How does a binder grip a surface where greasy side chains lie right beside charged ones? This site on a Rap1a immunity protein domain-containing protein from Betaproteobacteria is mostly helical, and it mixes leucines, alanines and aromatic rings with arginines and acids. Covering nonpolar surface is generally favorable, but burying a charge without a partner is costly.

The target sequence: MYMNVRRFMLILCVFAAGIAPSHAEQIQKQFITSQEVREWSMSSDADIRNKFSGFVLGIHDAFNELFFCTQSSVSGLDIELTARAYLSANSQLRHKSGADVIRQSLSDAYKCGKR

The starting binder, a nanobody: EVQLVESGGGVVQPGGSLRLSCAASGFTFRNYAMYWYRQAAGIERELIASILRFGVKYYVKSVKGRFTISRDNSENTMYLQMNSLRAEDTGLYYCAKASLDSSSDGSLGTDFFDYWGQGTLVTVSS

All structures and outcomes here come from computation, not from measurement. Residues are numbered sequentially along each chain, without an antibody scheme. Each mutant changes the binder and is compared with the reference, the best design so far.

What happens if CDR3 takes leucine 100 to phenylalanine, aspartate 101 to glutamine, glycine 106 to lysine and glycine 109 to glutamine?

Result: Predicted binding is far weaker, and the reference stays. Binder Leu100 originally rests against target Leu77, while the other three only graze the target. The mutant cannot be placed reliably, and no single change can be blamed.

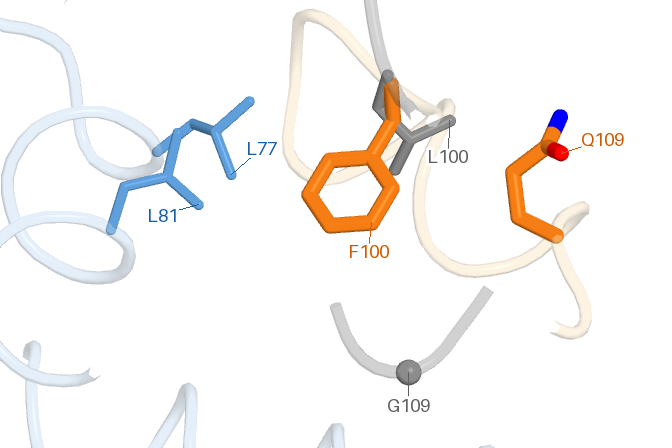
Glycine 109 to glutamine and leucine 100 to phenylalanine, with old side chains in gray overlaid on the new pose, new ones in orange, and target Leu77 and Leu81 in blue. The close-ups each come from a single predicted structure, whose polar contacts are dashed; only those that persist from model to model count as bonds in the text.

What about serine 50 to tryptophan and arginine 53 to asparagine in CDR2, with leucine 100 to tryptophan and leucine 108 to aspartate in CDR3?

Result: This mutant is far less likely to bind, by the model, and is dropped. In the reference, binder Arg53 forms a salt bridge with target Asp78, and binder Leu108 nestles among target Phe52, Glu80, Leu81 and Arg84. Losing either could hurt, but the changes come together and yield no trustworthy structure.

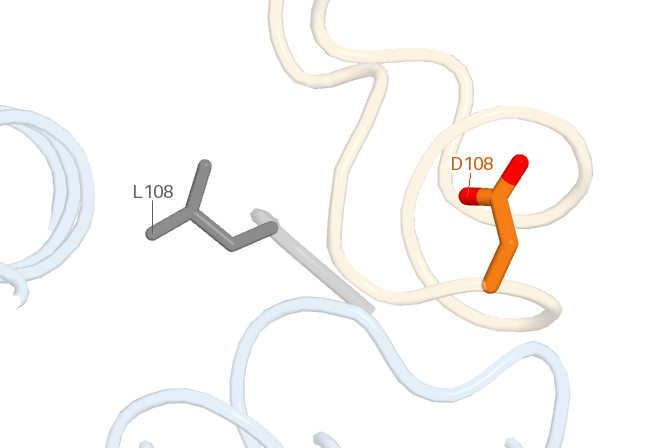
Leucine 108 to aspartate, with the old binder overlaid on the new pose.

How does phenylalanine 54 to aspartate, in CDR2, fare alone?

Result: Predicted affinity is much lower, so Phe54 stays. Its ring lies against target loop residues Ser73 and Val74, whereas the mutant has no dependable placement. A carboxylate is probably a poor cover for valine.

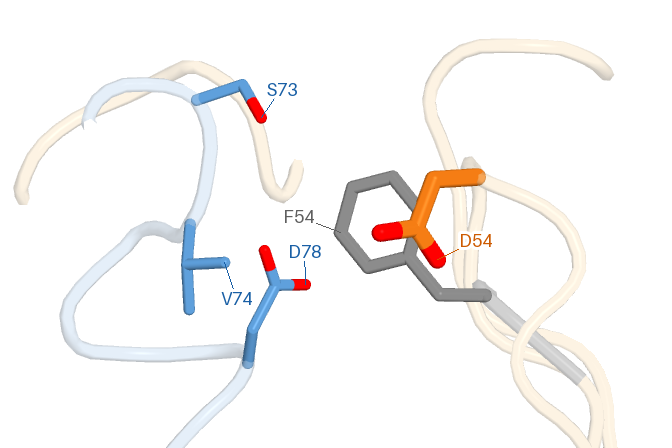
Phenylalanine 54 to aspartate, with target Ser73, Val74 and Asp78.

And phenylalanine 54 to asparagine?

Result: Again the modelled interaction gets far weaker, and the reference stands. The ring that covers target Val74 is gone, and the binder's position is uncertain. Since asparagine is neutral, lost nonpolar contact explains both mutants better than charge does.

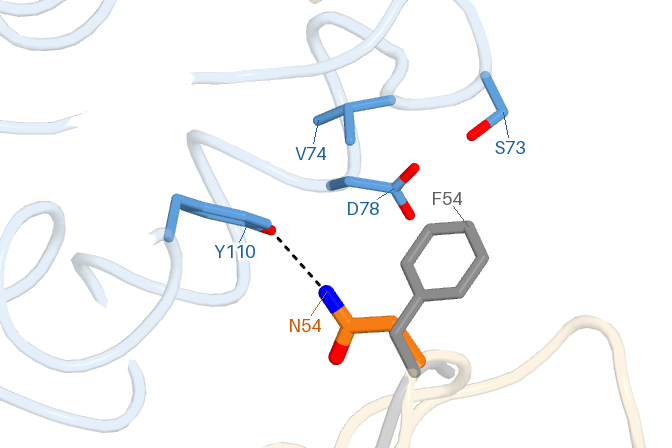
Phenylalanine 54 to asparagine, with target Ser73, Val74, Asp78 and Tyr110.

What does serine 102 to aspartate do in CDR3?

Result: It makes predicted binding much weaker and is discarded. Binder Ser102 makes a backbone hydrogen bond to target Ser75. Aspartate might be repelled by nearby target Asp78, though there is no reliable mutant structure to confirm this.

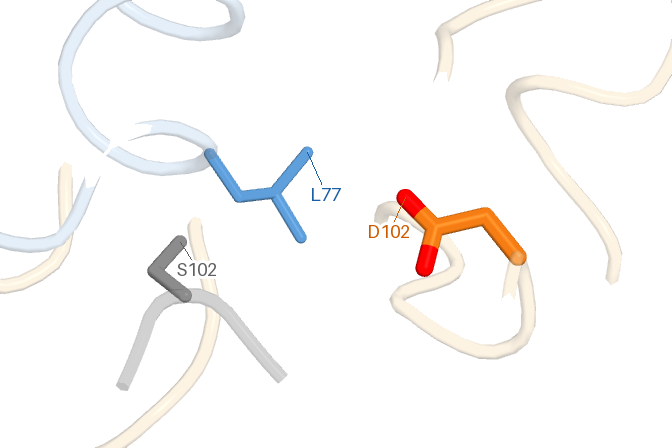
Serine 102 to aspartate, overlaid on the new pose, with target Leu77.

What follows from glycine 109 to leucine, also in CDR3?

Result: Predicted affinity is lower, and glycine stays. Binder Gly109 skims target Ala46, Arg49, Asn50 and Ser53. Leucine settles against target Asn50, but binder Leu108 loses contact with target Leu81, suggesting that the added bulk shifts the loop.

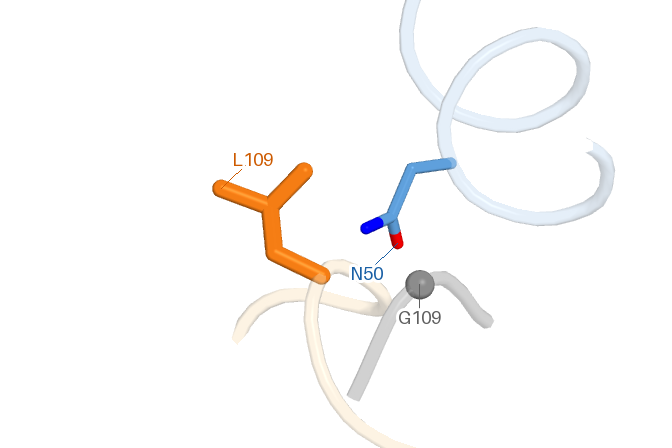
Glycine 109 to leucine, overlaid on the new pose, with target Asn50.

How about lysine 57 to threonine, in CDR2?

Result: Predicted binding is about the same, so the reference holds. Neither side chain keeps in contact with the target. Elsewhere, binder Ser102 gains packing against target Leu77 and a hydrogen bond to Asp78, without evident benefit.

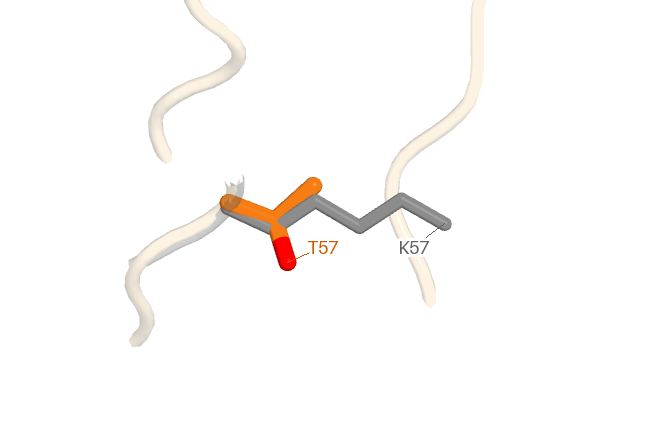
Lysine 57 to threonine on the binder.

What comes of glycine 106 to phenylalanine, in CDR3?

Result: The modelled interaction is essentially unchanged, and glycine is retained. It brushes target Leu77, and the ring likewise only brushes Leu77 and Glu80. Binder Ser104 gains a backbone hydrogen bond to target Ser75.

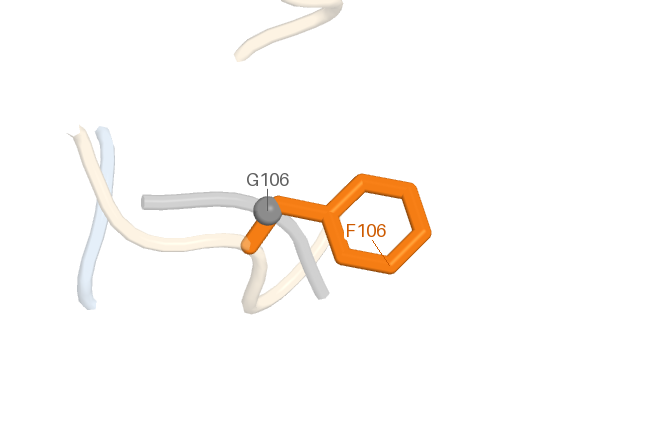
Glycine 106 to phenylalanine on the binder.

And glycine 106 to tryptophan?

Result: Predicted affinity stays roughly level, and the change is not kept. Tryptophan finds no lasting contact. Binder Ser104 and Gly109 gain backbone hydrogen bonds to target Ser75 and Asn50. These may offset the losses: binder Tyr35 releases target Arg84, and binder Leu108 loses its bond to target Arg49 and its packing against Phe52.

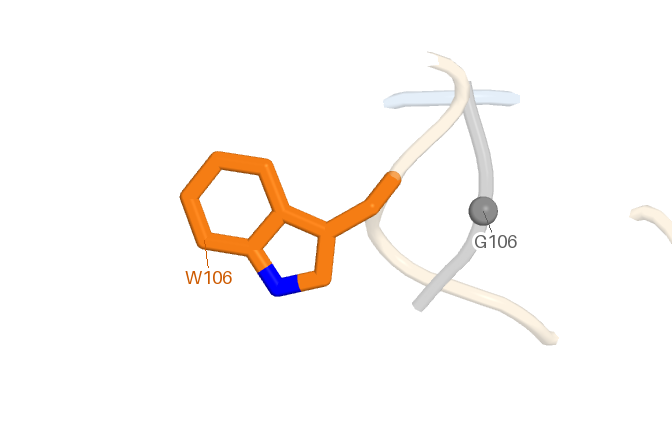
Glycine 106 to tryptophan on the binder.

What happens with valine 56 to isoleucine, in CDR2?

Result: Predicted binding is stronger, and this mutant becomes the reference. Valine rests against target Ala109, while isoleucine also reaches target Tyr110. The extra carbon plausibly covers more of this nonpolar patch while preserving the branched shape.

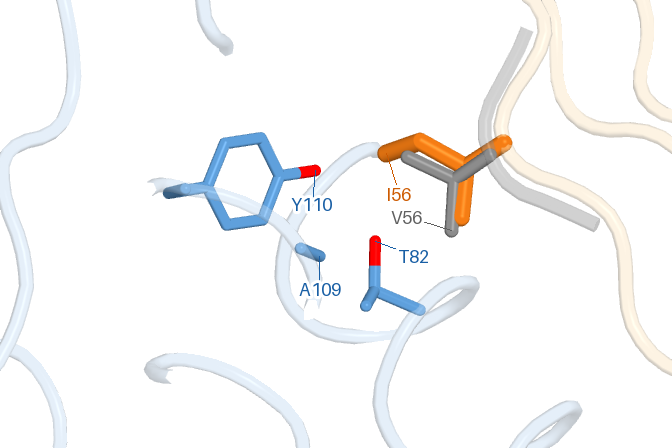
Valine 56 to isoleucine, with target Thr82, Ala109 and Tyr110.

What if phenylalanine 54 to leucine joins three CDR3 changes, serine 107 to threonine, threonine 110 to serine and aspartate 114 to glutamate?

Result: Predicted affinity is far higher, and all four changes enter the reference. Binder Asp114, paired with target Arg84 at the start, has no stable contact in the Ile56 design; the longer glutamate restores that salt bridge. Binder Leu54 keeps target Val74 covered but leaves Asp78. Binder position 107 still only grazes the surface, and 110 stays unengaged.

Elsewhere, binder Ser102 gains packing against target Leu77 and a hydrogen bond to Asp78, binder Leu108 reaches target Ser41, and binder Tyr58 leaves target Ala89. The salt bridge may contribute, but no change is tested alone.

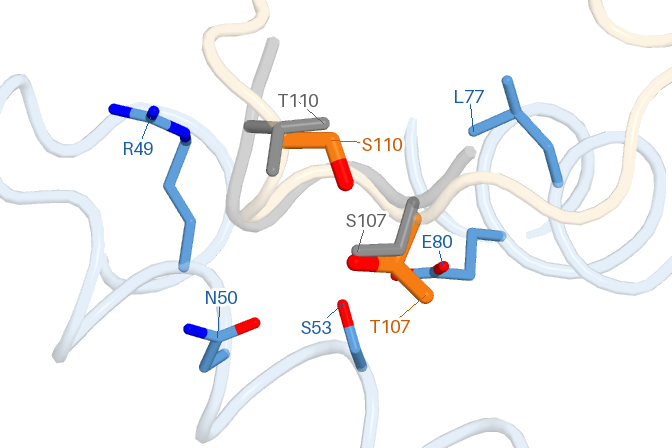
Serine 107 to threonine and threonine 110 to serine, with target Arg49, Asn50, Ser53, Leu77 and Glu80.

How does leucine 108 to isoleucine fare in CDR3?

Result: The mutant is about as likely to bind, by the model, so leucine stays. Both isomers make backbone hydrogen bonds to target Arg49 and Glu80. Isoleucine trades packing against target Ser41 for Glu80 and Leu81, while binder Leu54 slips off target Val74. Either shape seems acceptable here.

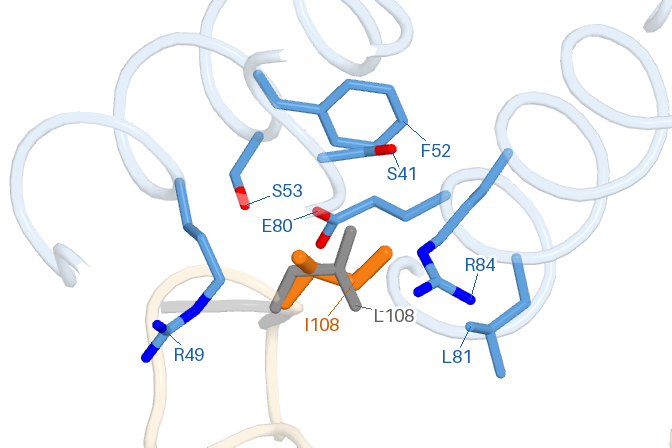
Leucine 108 to isoleucine, with target Ser41, Arg49, Phe52, Glu80, Leu81 and Arg84.

What about tyrosine 58 to tryptophan, in CDR2?

Result: The modelled interaction gets weaker, and tyrosine remains. Tyrosine lies against target Ala85 and Tyr86. Tryptophan keeps these, adds target Thr82, Asp108 and Ala109, and hydrogen-bonds to the Thr82 backbone. Binder Leu108 does lose its packing against target Arg49, but the contacts do not clearly explain the decline.

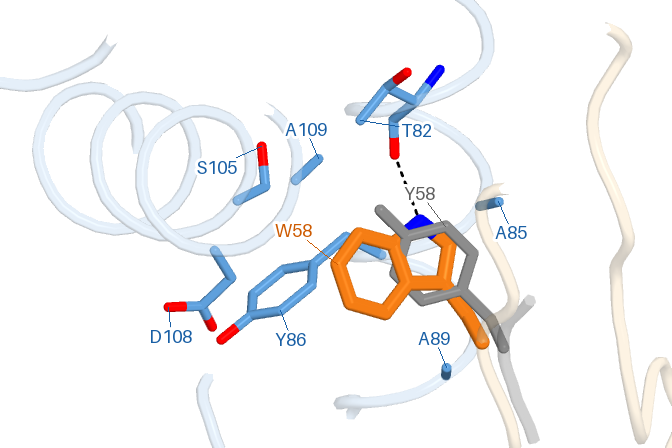
Tyrosine 58 to tryptophan, with target Thr82, Ala85, Tyr86, Asp108 and Ala109.

What follows from leucine 52 to phenylalanine and isoleucine 56 to valine in CDR2, with serine 104 to aspartate and leucine 108 to isoleucine in CDR3?

Result: Predicted affinity is far lower, and none is kept. Binder Phe52 keeps target Leu81 and Thr82 and adds Ala85, binder Val56 still reaches target Ala109 and Tyr110, and binder Tyr58 gains contacts. Binder Asp104 no longer brushes target Leu77, and binder Ile108 lacks leucine's packing against target Ser41 and Arg84. That isoleucine is tolerated alone, so the other changes or the combination are probably responsible.

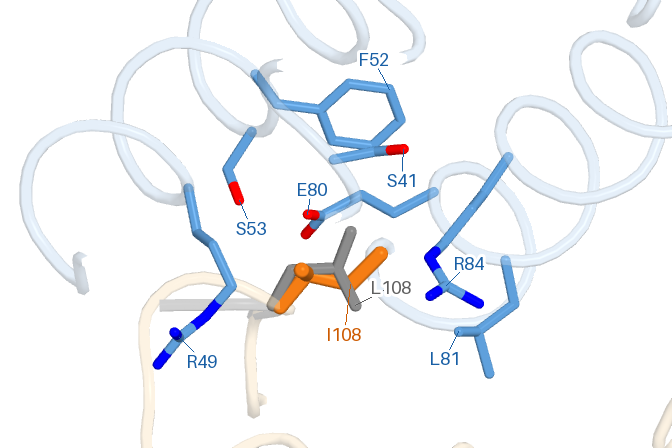
Leucine 108 to isoleucine within this combination, with target Ser41, Arg49, Phe52, Glu80 and Arg84.

What happens with tyrosine 35 to asparagine in CDR1, leucine 54 to isoleucine and tyrosine 59 to glutamate in CDR2, and threonine 107 to proline in CDR3?

Result: Predicted binding is weaker, and the reference stays. Binder position 35 loses its faint contact with target Leu81 and Arg84, and binder Ile54 shifts from target Val74 to Asp78 and Tyr110. Binder positions 59 and 107 remain marginal. New packing appears at target Ser88 and Ala89, but binder Glu114 loses its salt bridge and binder Leu108 its packing against target Arg49. Those losses may outweigh the gains.

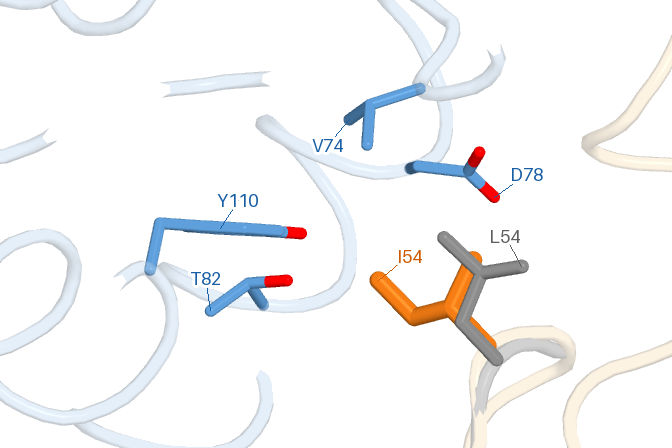
Leucine 54 to isoleucine, with target Val74, Asp78, Thr82 and Tyr110.

The best design overall carries Leu54, Ile56, Thr107, Ser110 and Glu114. Its interface is modelled with confidence, and its predicted binding is far stronger than at the start.

Its sequence: EVQLVESGGGVVQPGGSLRLSCAASGFTFRNYAMYWYRQAAGIERELIASILRLGIKYYVKSVKGRFTISRDNSENTMYLQMNSLRAEDTGLYYCAKASLDSSSDGTLGSDFFEYWGQGTLVTVSS

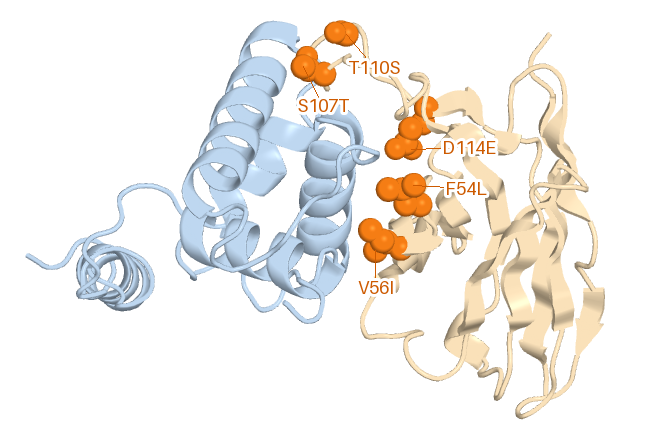
The final complex, with the target pale blue, the binder pale orange and side chains that differ from the start as orange spheres.

So what does this target want? In CDR2, the predictions favor nonpolar cover: binder Leu52 on target Leu81 and Thr82, Leu54 on target Val74, Ile56 on target Ala109 and Tyr110, and Tyr58 on target Ala85 and Tyr86. In CDR3, they favor Leu100 on target Leu77, Phe112 on target Leu81 and Arg84, and leucine or isoleucine at 108, lying against target Phe52 with backbone bonds to Arg49 and Glu80. The favored design also gives charges partners, with binder Arg53 and Ser102 meeting target Asp78, and binder Glu114 meeting target Arg84.

On the binder, the predictions argue against aspartate or asparagine at 54, aspartate at 102, leucine at 109 and tryptophan at 58, and they show no reward for a large ring at 106.